# Editing a minibinder against an EVE domain-containing protein

The starting design is a helical minibinder of 63 residues, modelled against an EVE domain-containing protein from Actinomycetes.

Target: MTADPPLTRDSFRRVQPITTPRPMPQLPDRVWTDEDWDRIRRGYRSRDMDEKWNVFCEGDVLFMHRSWTGHGIYEASFARVPEGGRKIASAVVESDGKRYRSKGDEHDRLMLELVISAIVLGEPAADLRAGLRRLTGRASGKSDLPPGVVEHSALGLRSES

Starting design: MSEDERSFDAVFDPAEREIVLEALRRARERGDEELYERARRGARAGRYEEFEDELREARRALQ

Predicted complex (target, then binder):
């Protein structure tokens, strides 16, 4: 039995490219293994309205789109590293405020890595989730927020993590 | 701007917010006030099961 083919741009009913790309000054430091990359390049398709991300790759470029609207938010270019594996060498984020409003460079770096880790790879991503909560908790008075509100709003739910 | 609108600005992209607000209007028209309140609280928490049909309808209508 063979694995399903990787998702492509044409696998989705809506794909609206980033209209105003802005280079991301902060990038994830993680080096993904070849095994990780094999899974990443296959992409991810949201199953219902509780999920927020559709992901596909073209060559070494990963595209992250909101599933509800089809709006592209992030594009990340991977490069091989000498000891094996791949890391993100460059990325852009949507800067058209009608489509996406950034909460800052660190937030975008965390979101980019978190979507790959939690949504595409299905990892628990506990440290990244805690980091996101700290960033948003400072802005809103963290003791008042229900657990997971920011994660559910930004990442969406994947069936039982 | 109502308190719901400010709250939803914090958690949704602008186009997603419009879908949620339209879906909540639809849920209110079909259900009673309790359904609307459950759906509204759910939407703030990223949970949409109470009004998923209305969300799909709103998404189609706002294409």
């Amino acid at each position: 039995m063979t694995a399903d083919p990787p998702l492509t741009r044409d696998s989705f009913r809506r794909v609206q490219p980033i209209t105003t790309p802005r280079p991301m000054p902060q990038l994830p430091d993680r080096v993904w293994t070849d095994e990780d990359w094999d899974r990443i390049r296959r992409g991810y398709r949201s199953r219902d309205m509780d999920e927020k991300w559709n992901v596909f790759c073209e060559g070494d470029v990963l595209f992250m789109h909101r599933s509800w609207t089809g709006h592209g938010i992030y594009e990340a270019s991977f490069a091989r590293v000498p000891e094996g594996g791949r890391k993100i060498a460059s990325a852009v984020v949507e800067s058209d405020g009608k489509r996406y409003r950034s909460k800052g460079d660190e937030h975008d770096r965390l979101m980019l890595e978190l979507v790959i880790s939690a949504i595409v790879l299905g990892e628990p991503a506990a440290d990244l989730r805690a980091g996101l909560r700290r960033l948003t908790g400072r802005a809103s008075g963290k003791s008042d927020l229900p657990p997971g509100v920011v994660e559910h709003s930004a990442l969406g739910l994947r069936s039982e993590s | 701007m109502s308190e719901d609108e400010r709250s939803f600005d914090a958690v949704f992209d602008p186009a997603e917010r419009e879908i949620v607000l339209e879906a909540l209007r639809r849920a209110r028209e079909r259900g009673d006030e309790e359904l609307y309140e459950r759906a509204r609280r759910g939407a703030r928490a990223g949970r949409y099961e109470e009004f998923e049909d209305e969300l799909r309808e709103a998404r189609r209508a706002l294409q």

Every structure and binding outcome here is a computational prediction, not a measurement.

The binder gathers around target W68, touching it with F12, E16, I19, V20, Y48, L55 and R59. Binder D13 and E16 form salt bridges with target R66, and E16 also pairs with target K52. Like charges meet where binder E49 approaches target D50 and binder R59 approaches target R14.

Below, residues belong to the binder unless marked as the target's.

## Trial 1: R44H and R56H

This pair is predicted to match the starting design, which stays the running best. Histidine does much as arginine did, grazing target V149 from helix 3 and resting on target M49 from helix 4.

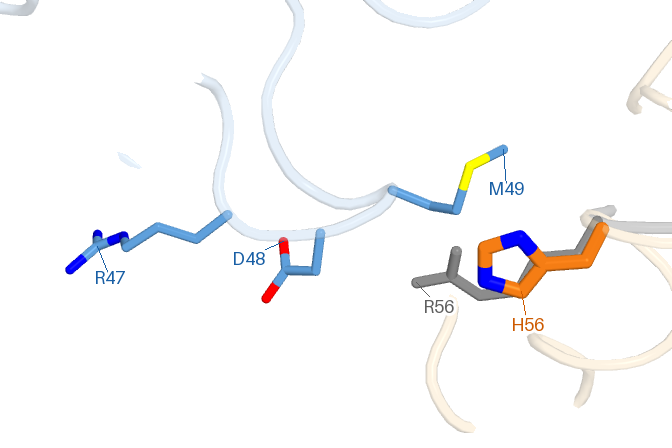
R56H near target R47, D48 and M49, with the old side chain gray, the new one orange and target residues blue. Only one of the repeated predictions is pictured each time, with dashes for its possible hydrogen bonds; the text goes by what most predictions agree on, which may be fewer bonds.

## Trial 2: F12L and I19M

If we introduce F12L and I19M, we see tighter predicted binding, and both carry forward. Loop residue 12 moves from target W68 to target S153, while residue 19 in helix 2 stays against that tryptophan. Y48 and R59 gain hydrogen bonds to the target. Neither edit can be credited alone.

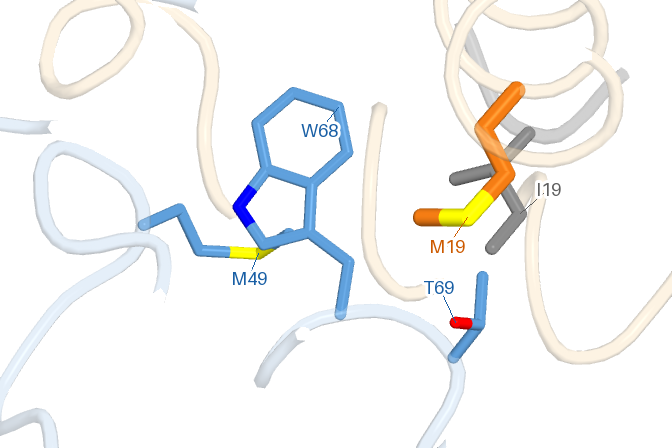
I19M beside target M49, W68 and T69.

## Trial 3: M19I and E49S

Given M19I and E49S, the variant is expected to surpass the running best, and both edits are kept. The restored isoleucine still touches target W68. In the loop, serine replaces a negative charge near target D50 with a hydrogen bond to it, plausibly relieving repulsion. E16 also regains its salt bridge with target K52.

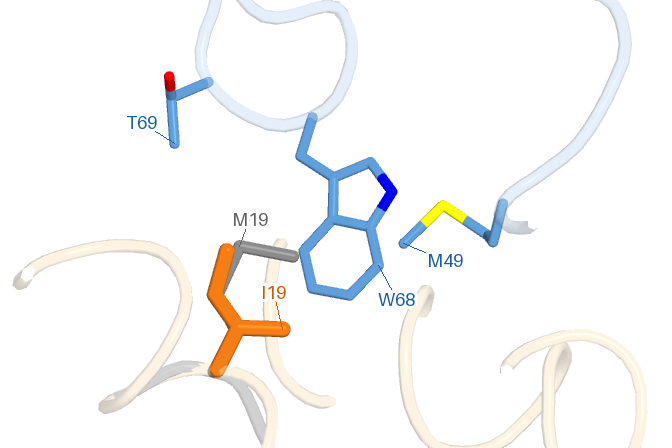
M19I beside target M49, W68 and T69.

## Trial 4: V11Y and L12Q

This variant's predicted engagement with the target fades sharply. In helix 1, tyrosine loses valine's contacts with target V149 and V150, perhaps being too bulky for that nonpolar patch. Q12 leaves target S153 to hydrogen-bond with target Y100 and R101, and D13 loses its salt bridge. New hydrogen bonds need not mean a better interface.

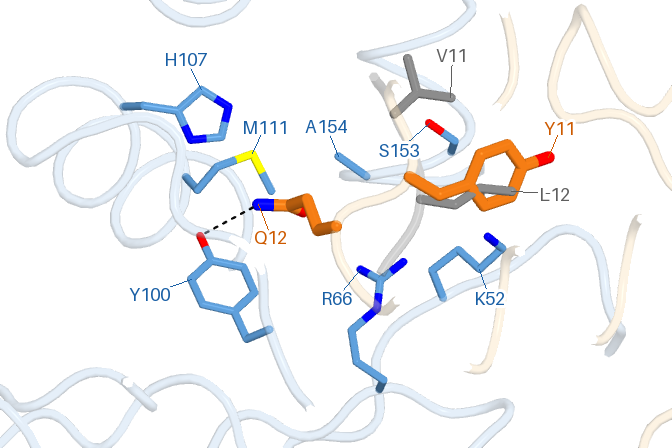
V11Y and L12Q amid target residues including R66, Y100 and S153.

## Trial 5: G46N and R59F

With G46N and R59F, the binder is predicted to associate less readily than the running best. Loop residue N46 gains contact with target H152. F59 in helix 4 lies against target R14 but cannot keep arginine's hydrogen bond to the backbone of target W68. The binder shifts, and V11 and L12 lose packing.

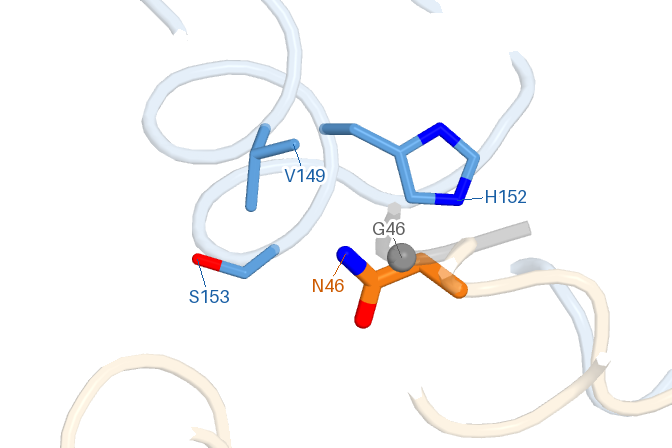
G46N beside target V149, H152 and S153.

## Trial 6: R47F and R59M

This variant is modelled to engage the target less strongly than the running best. Loop residue F47 adds contact with target L157, and M59 settles on target M49. Position 59 again loses its hydrogen bond, which may matter more than relief from the nearby positive charge.

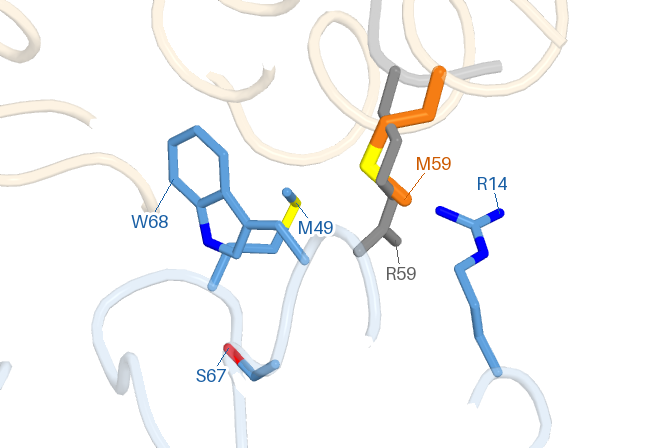
R59M with target R14, M49, S67 and W68.

## Trial 7: E16Q and R56F

The pair is predicted to underperform the running best by a wide margin. Neutral glutamine in helix 2 gives up the salt bridges to target K52 and R66. F56 touches a broad patch including target W68 and H152, but the binder now sits differently, so these contacts do not simply add to the old interface.

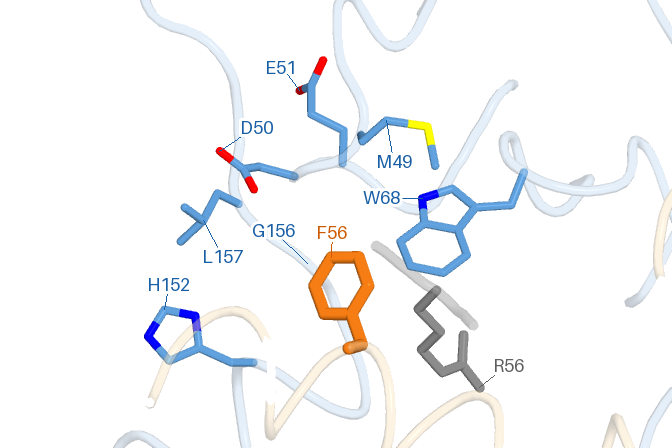
R56F, with the old binder laid onto the new pose, near target residues including M49, W68 and H152.

## Trial 8: L12F and S49I

If we introduce L12F and S49I, predicted binding holds steady, and neither is kept. Phenylalanine touches target S153 as leucine did. Isoleucine trades serine's side-chain hydrogen bond for packing against target D48 and D50, suggesting that this bond is replaceable.

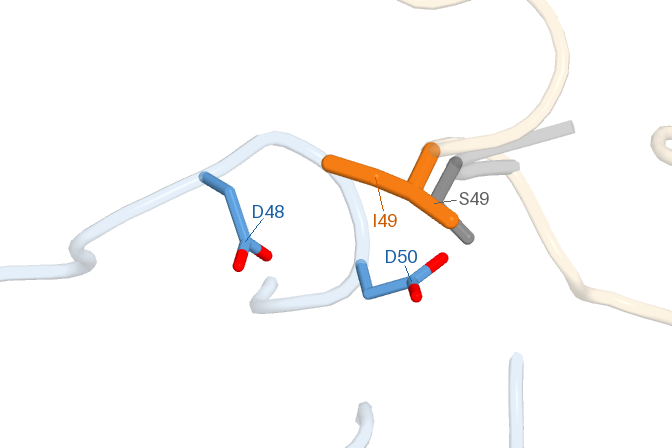
S49I beside target D48 and D50.

## Trial 9: P14K and R56E

Given these edits, binding is expected to fall far short of the running best. Proline in helix 2 nestles against target K98, R99 and R101, whereas lysine finds no stable contact, possibly repelled by their positive charges. E56 exchanges target M49 for a salt bridge with target R13, and the binder shifts.

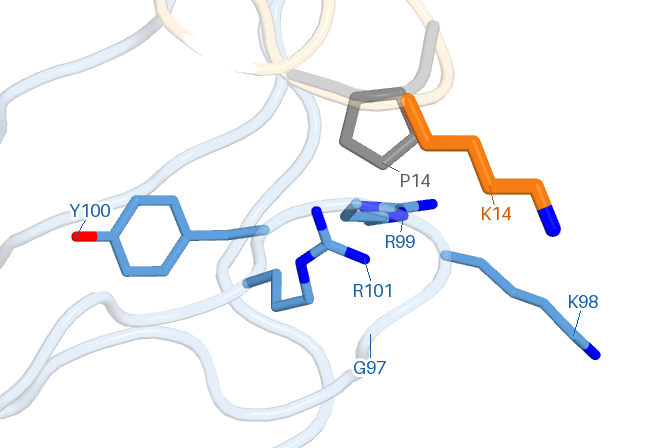
P14K beside the target loop from G97 to R101.

## Trial 10: P14Y and L55Y

This variant's computed engagement drops steeply. Y14 only brushes target K98, and Y55 in helix 4 keeps target M49 but loses target W68. Tyrosine is uncharged, so proline's compact, rigid shape may be what suits position 14, although neither replacement is tested alone.

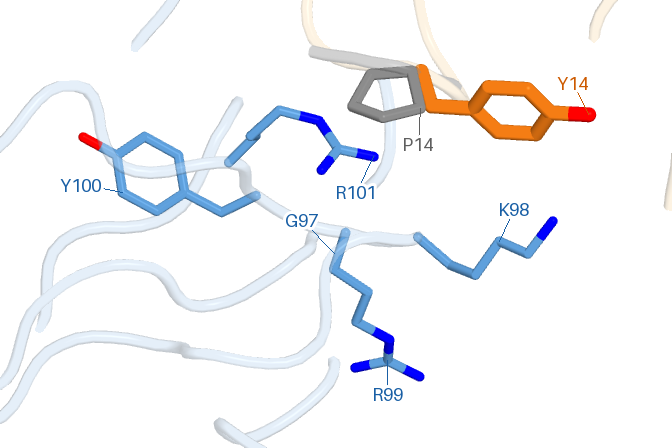
P14Y beside the target loop from G97 to R101.

## Trial 11: E16G and R59K

With E16G and R59K, the binder is predicted to associate far less readily than the running best. Lysine preserves the hydrogen bond to the backbone of target W68. Glycine forfeits the salt bridges to target K52 and R66 and tends to destabilize helices, making it the likelier cause.

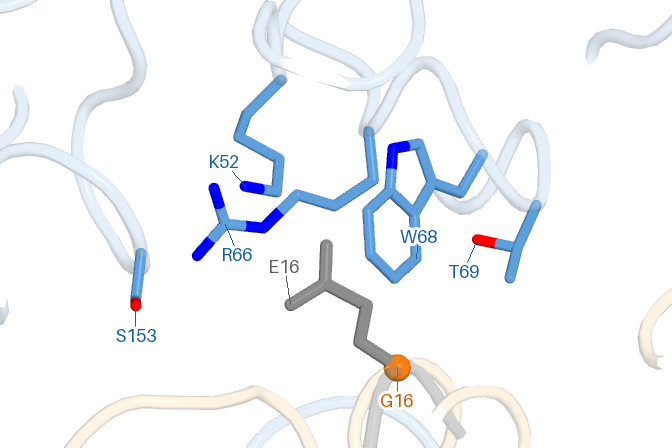
E16G with target K52, R66, W68, T69 and S153.

## Trial 12: S7L and S49K

This variant is modelled to engage the target more strongly than the running best, and both edits carry forward. Lysine keeps the backbone hydrogen bond to target D50, lies along target D48 and D50, and forms a salt bridge with the former. L7 in helix 1 only skims target L145, P146 and V149. Charge pairing seems the likelier explanation, though it is not isolated, and D9 also gains a salt bridge with target R101.

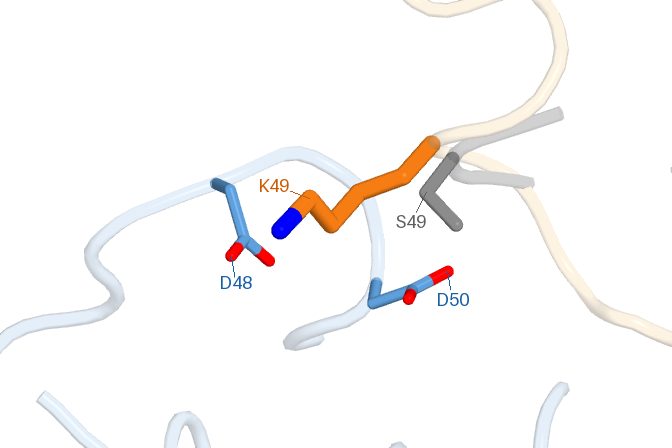
S49K beside target D48 and D50.

## Trial 13: R47L and E52W

The pair is predicted to underperform the running best. Leucine retains arginine's contacts with target H152 and L157. Tryptophan in helix 4 spreads over target D48, M49 and D50 but loses glutamate's hydrogen bond to the backbone of target M49. That loss may outweigh removing a like charge near target D48.

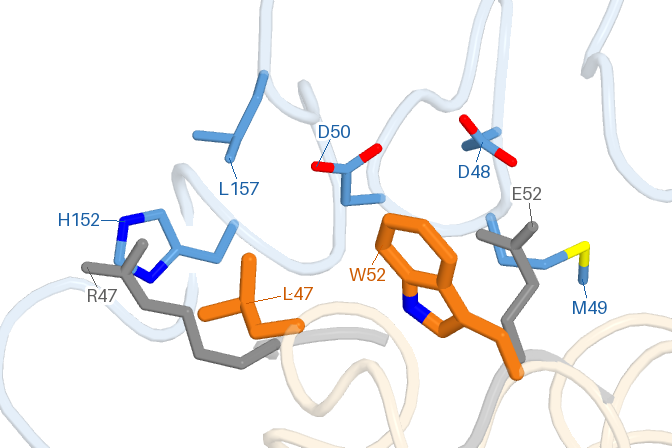
R47L and E52W with target D48, M49, D50, H152 and L157.

## Trial 14: V11L and K49R

If we introduce V11L and K49R, predicted binding is about unchanged, and the running best stays. Leucine keeps target V150 and trades target S153 for target V149. Arginine pairs with both target D48 and D50, but the extra salt bridge brings no evident gain in this combination.

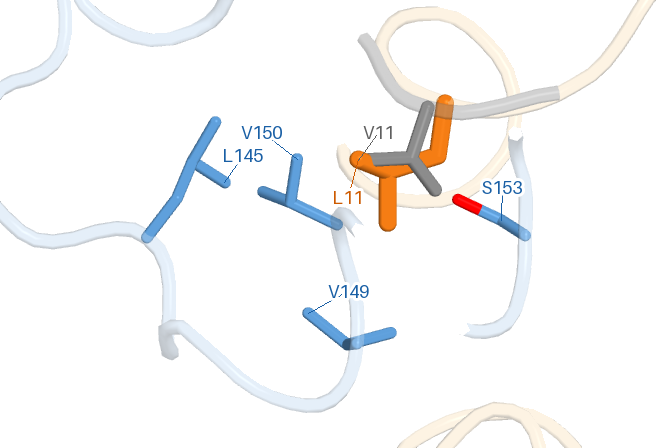
V11L beside target L145, V149, V150 and S153.

## Trial 15: D13E and A15Y

Given these edits, binding is expected to roughly equal that of the running best, so neither is kept. Loop residue E13 touches target R66 and Y100 without aspartate's salt bridge, and E16 loses its pairing with target K52. Y15 in helix 2 leans on target H71 and K98, perhaps compensating.

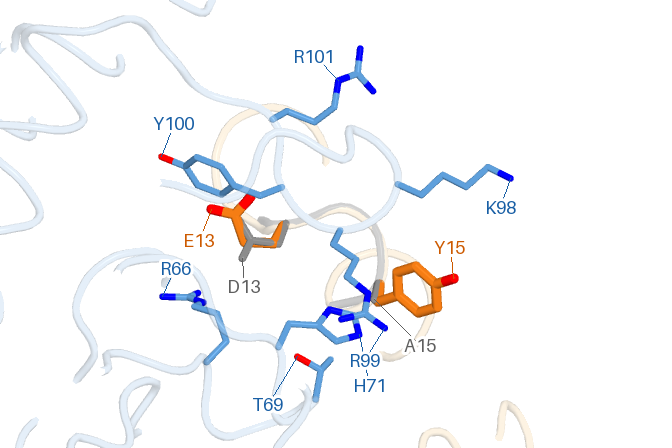
D13E and A15Y amid target residues including R66, H71, K98 and Y100.

## Trial 16: D9V and E16P

This variant's predicted engagement weakens greatly. Valine in helix 1 loses the salt bridge to target R101. Proline still touches target W68 but cannot pair with target K52 or R66, and it may also strain helix 2.

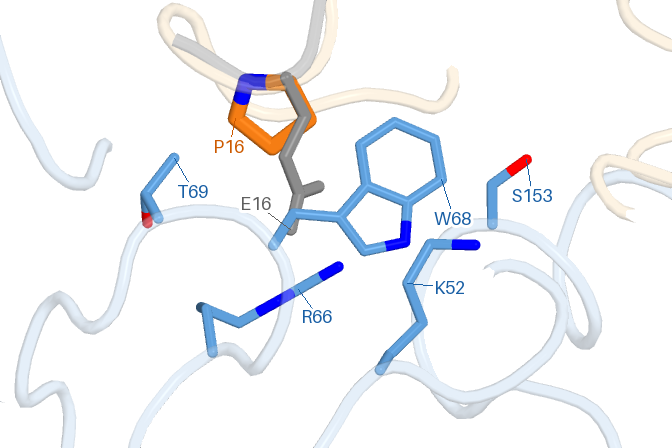
E16P with target K52, R66, W68, T69 and S153.

## The resulting design

The overall best comes from trial 12. It differs from the start by S7L, F12L and E49K, and is predicted to bind far better, with a confidently modelled interface.

Final design: MSEDERLFDAVLDPAEREIVLEALRRARERGDEELYERARRGARAGRYKEFEDELREARRALQ

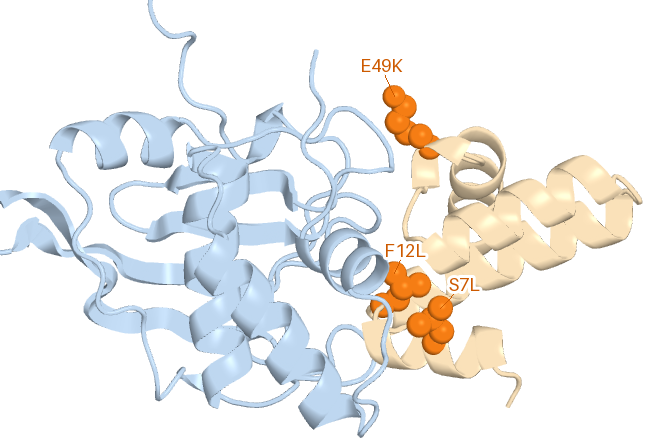
The whole final complex, with the target pale blue, the binder pale orange and side chains that differ from the start as orange spheres.

## What this target wants from a binder

The predictions favor nonpolar packing around target W68 and M49, supplied by I19, V20, Y48 and L55, with complementary charges alongside. Because the edits come in pairs, preferences at single positions are inferences.

The most consistent is glutamate at 16, facing target K52 and R66: every variant replacing it fares far worse. Position 49 favors lysine or arginine opposite target D48 and D50. Proline suits 14, valine or leucine suits 11, and leucine or phenylalanine suits 12. Positions 52 and 59 favor side chains that hydrogen-bond to the target's backbone.

The predictions argue against an acid at 49, tyrosine at 11, 14 or 55, lysine at 14, and trading the hydrogen bonds at 52 and 59 for hydrophobic bulk.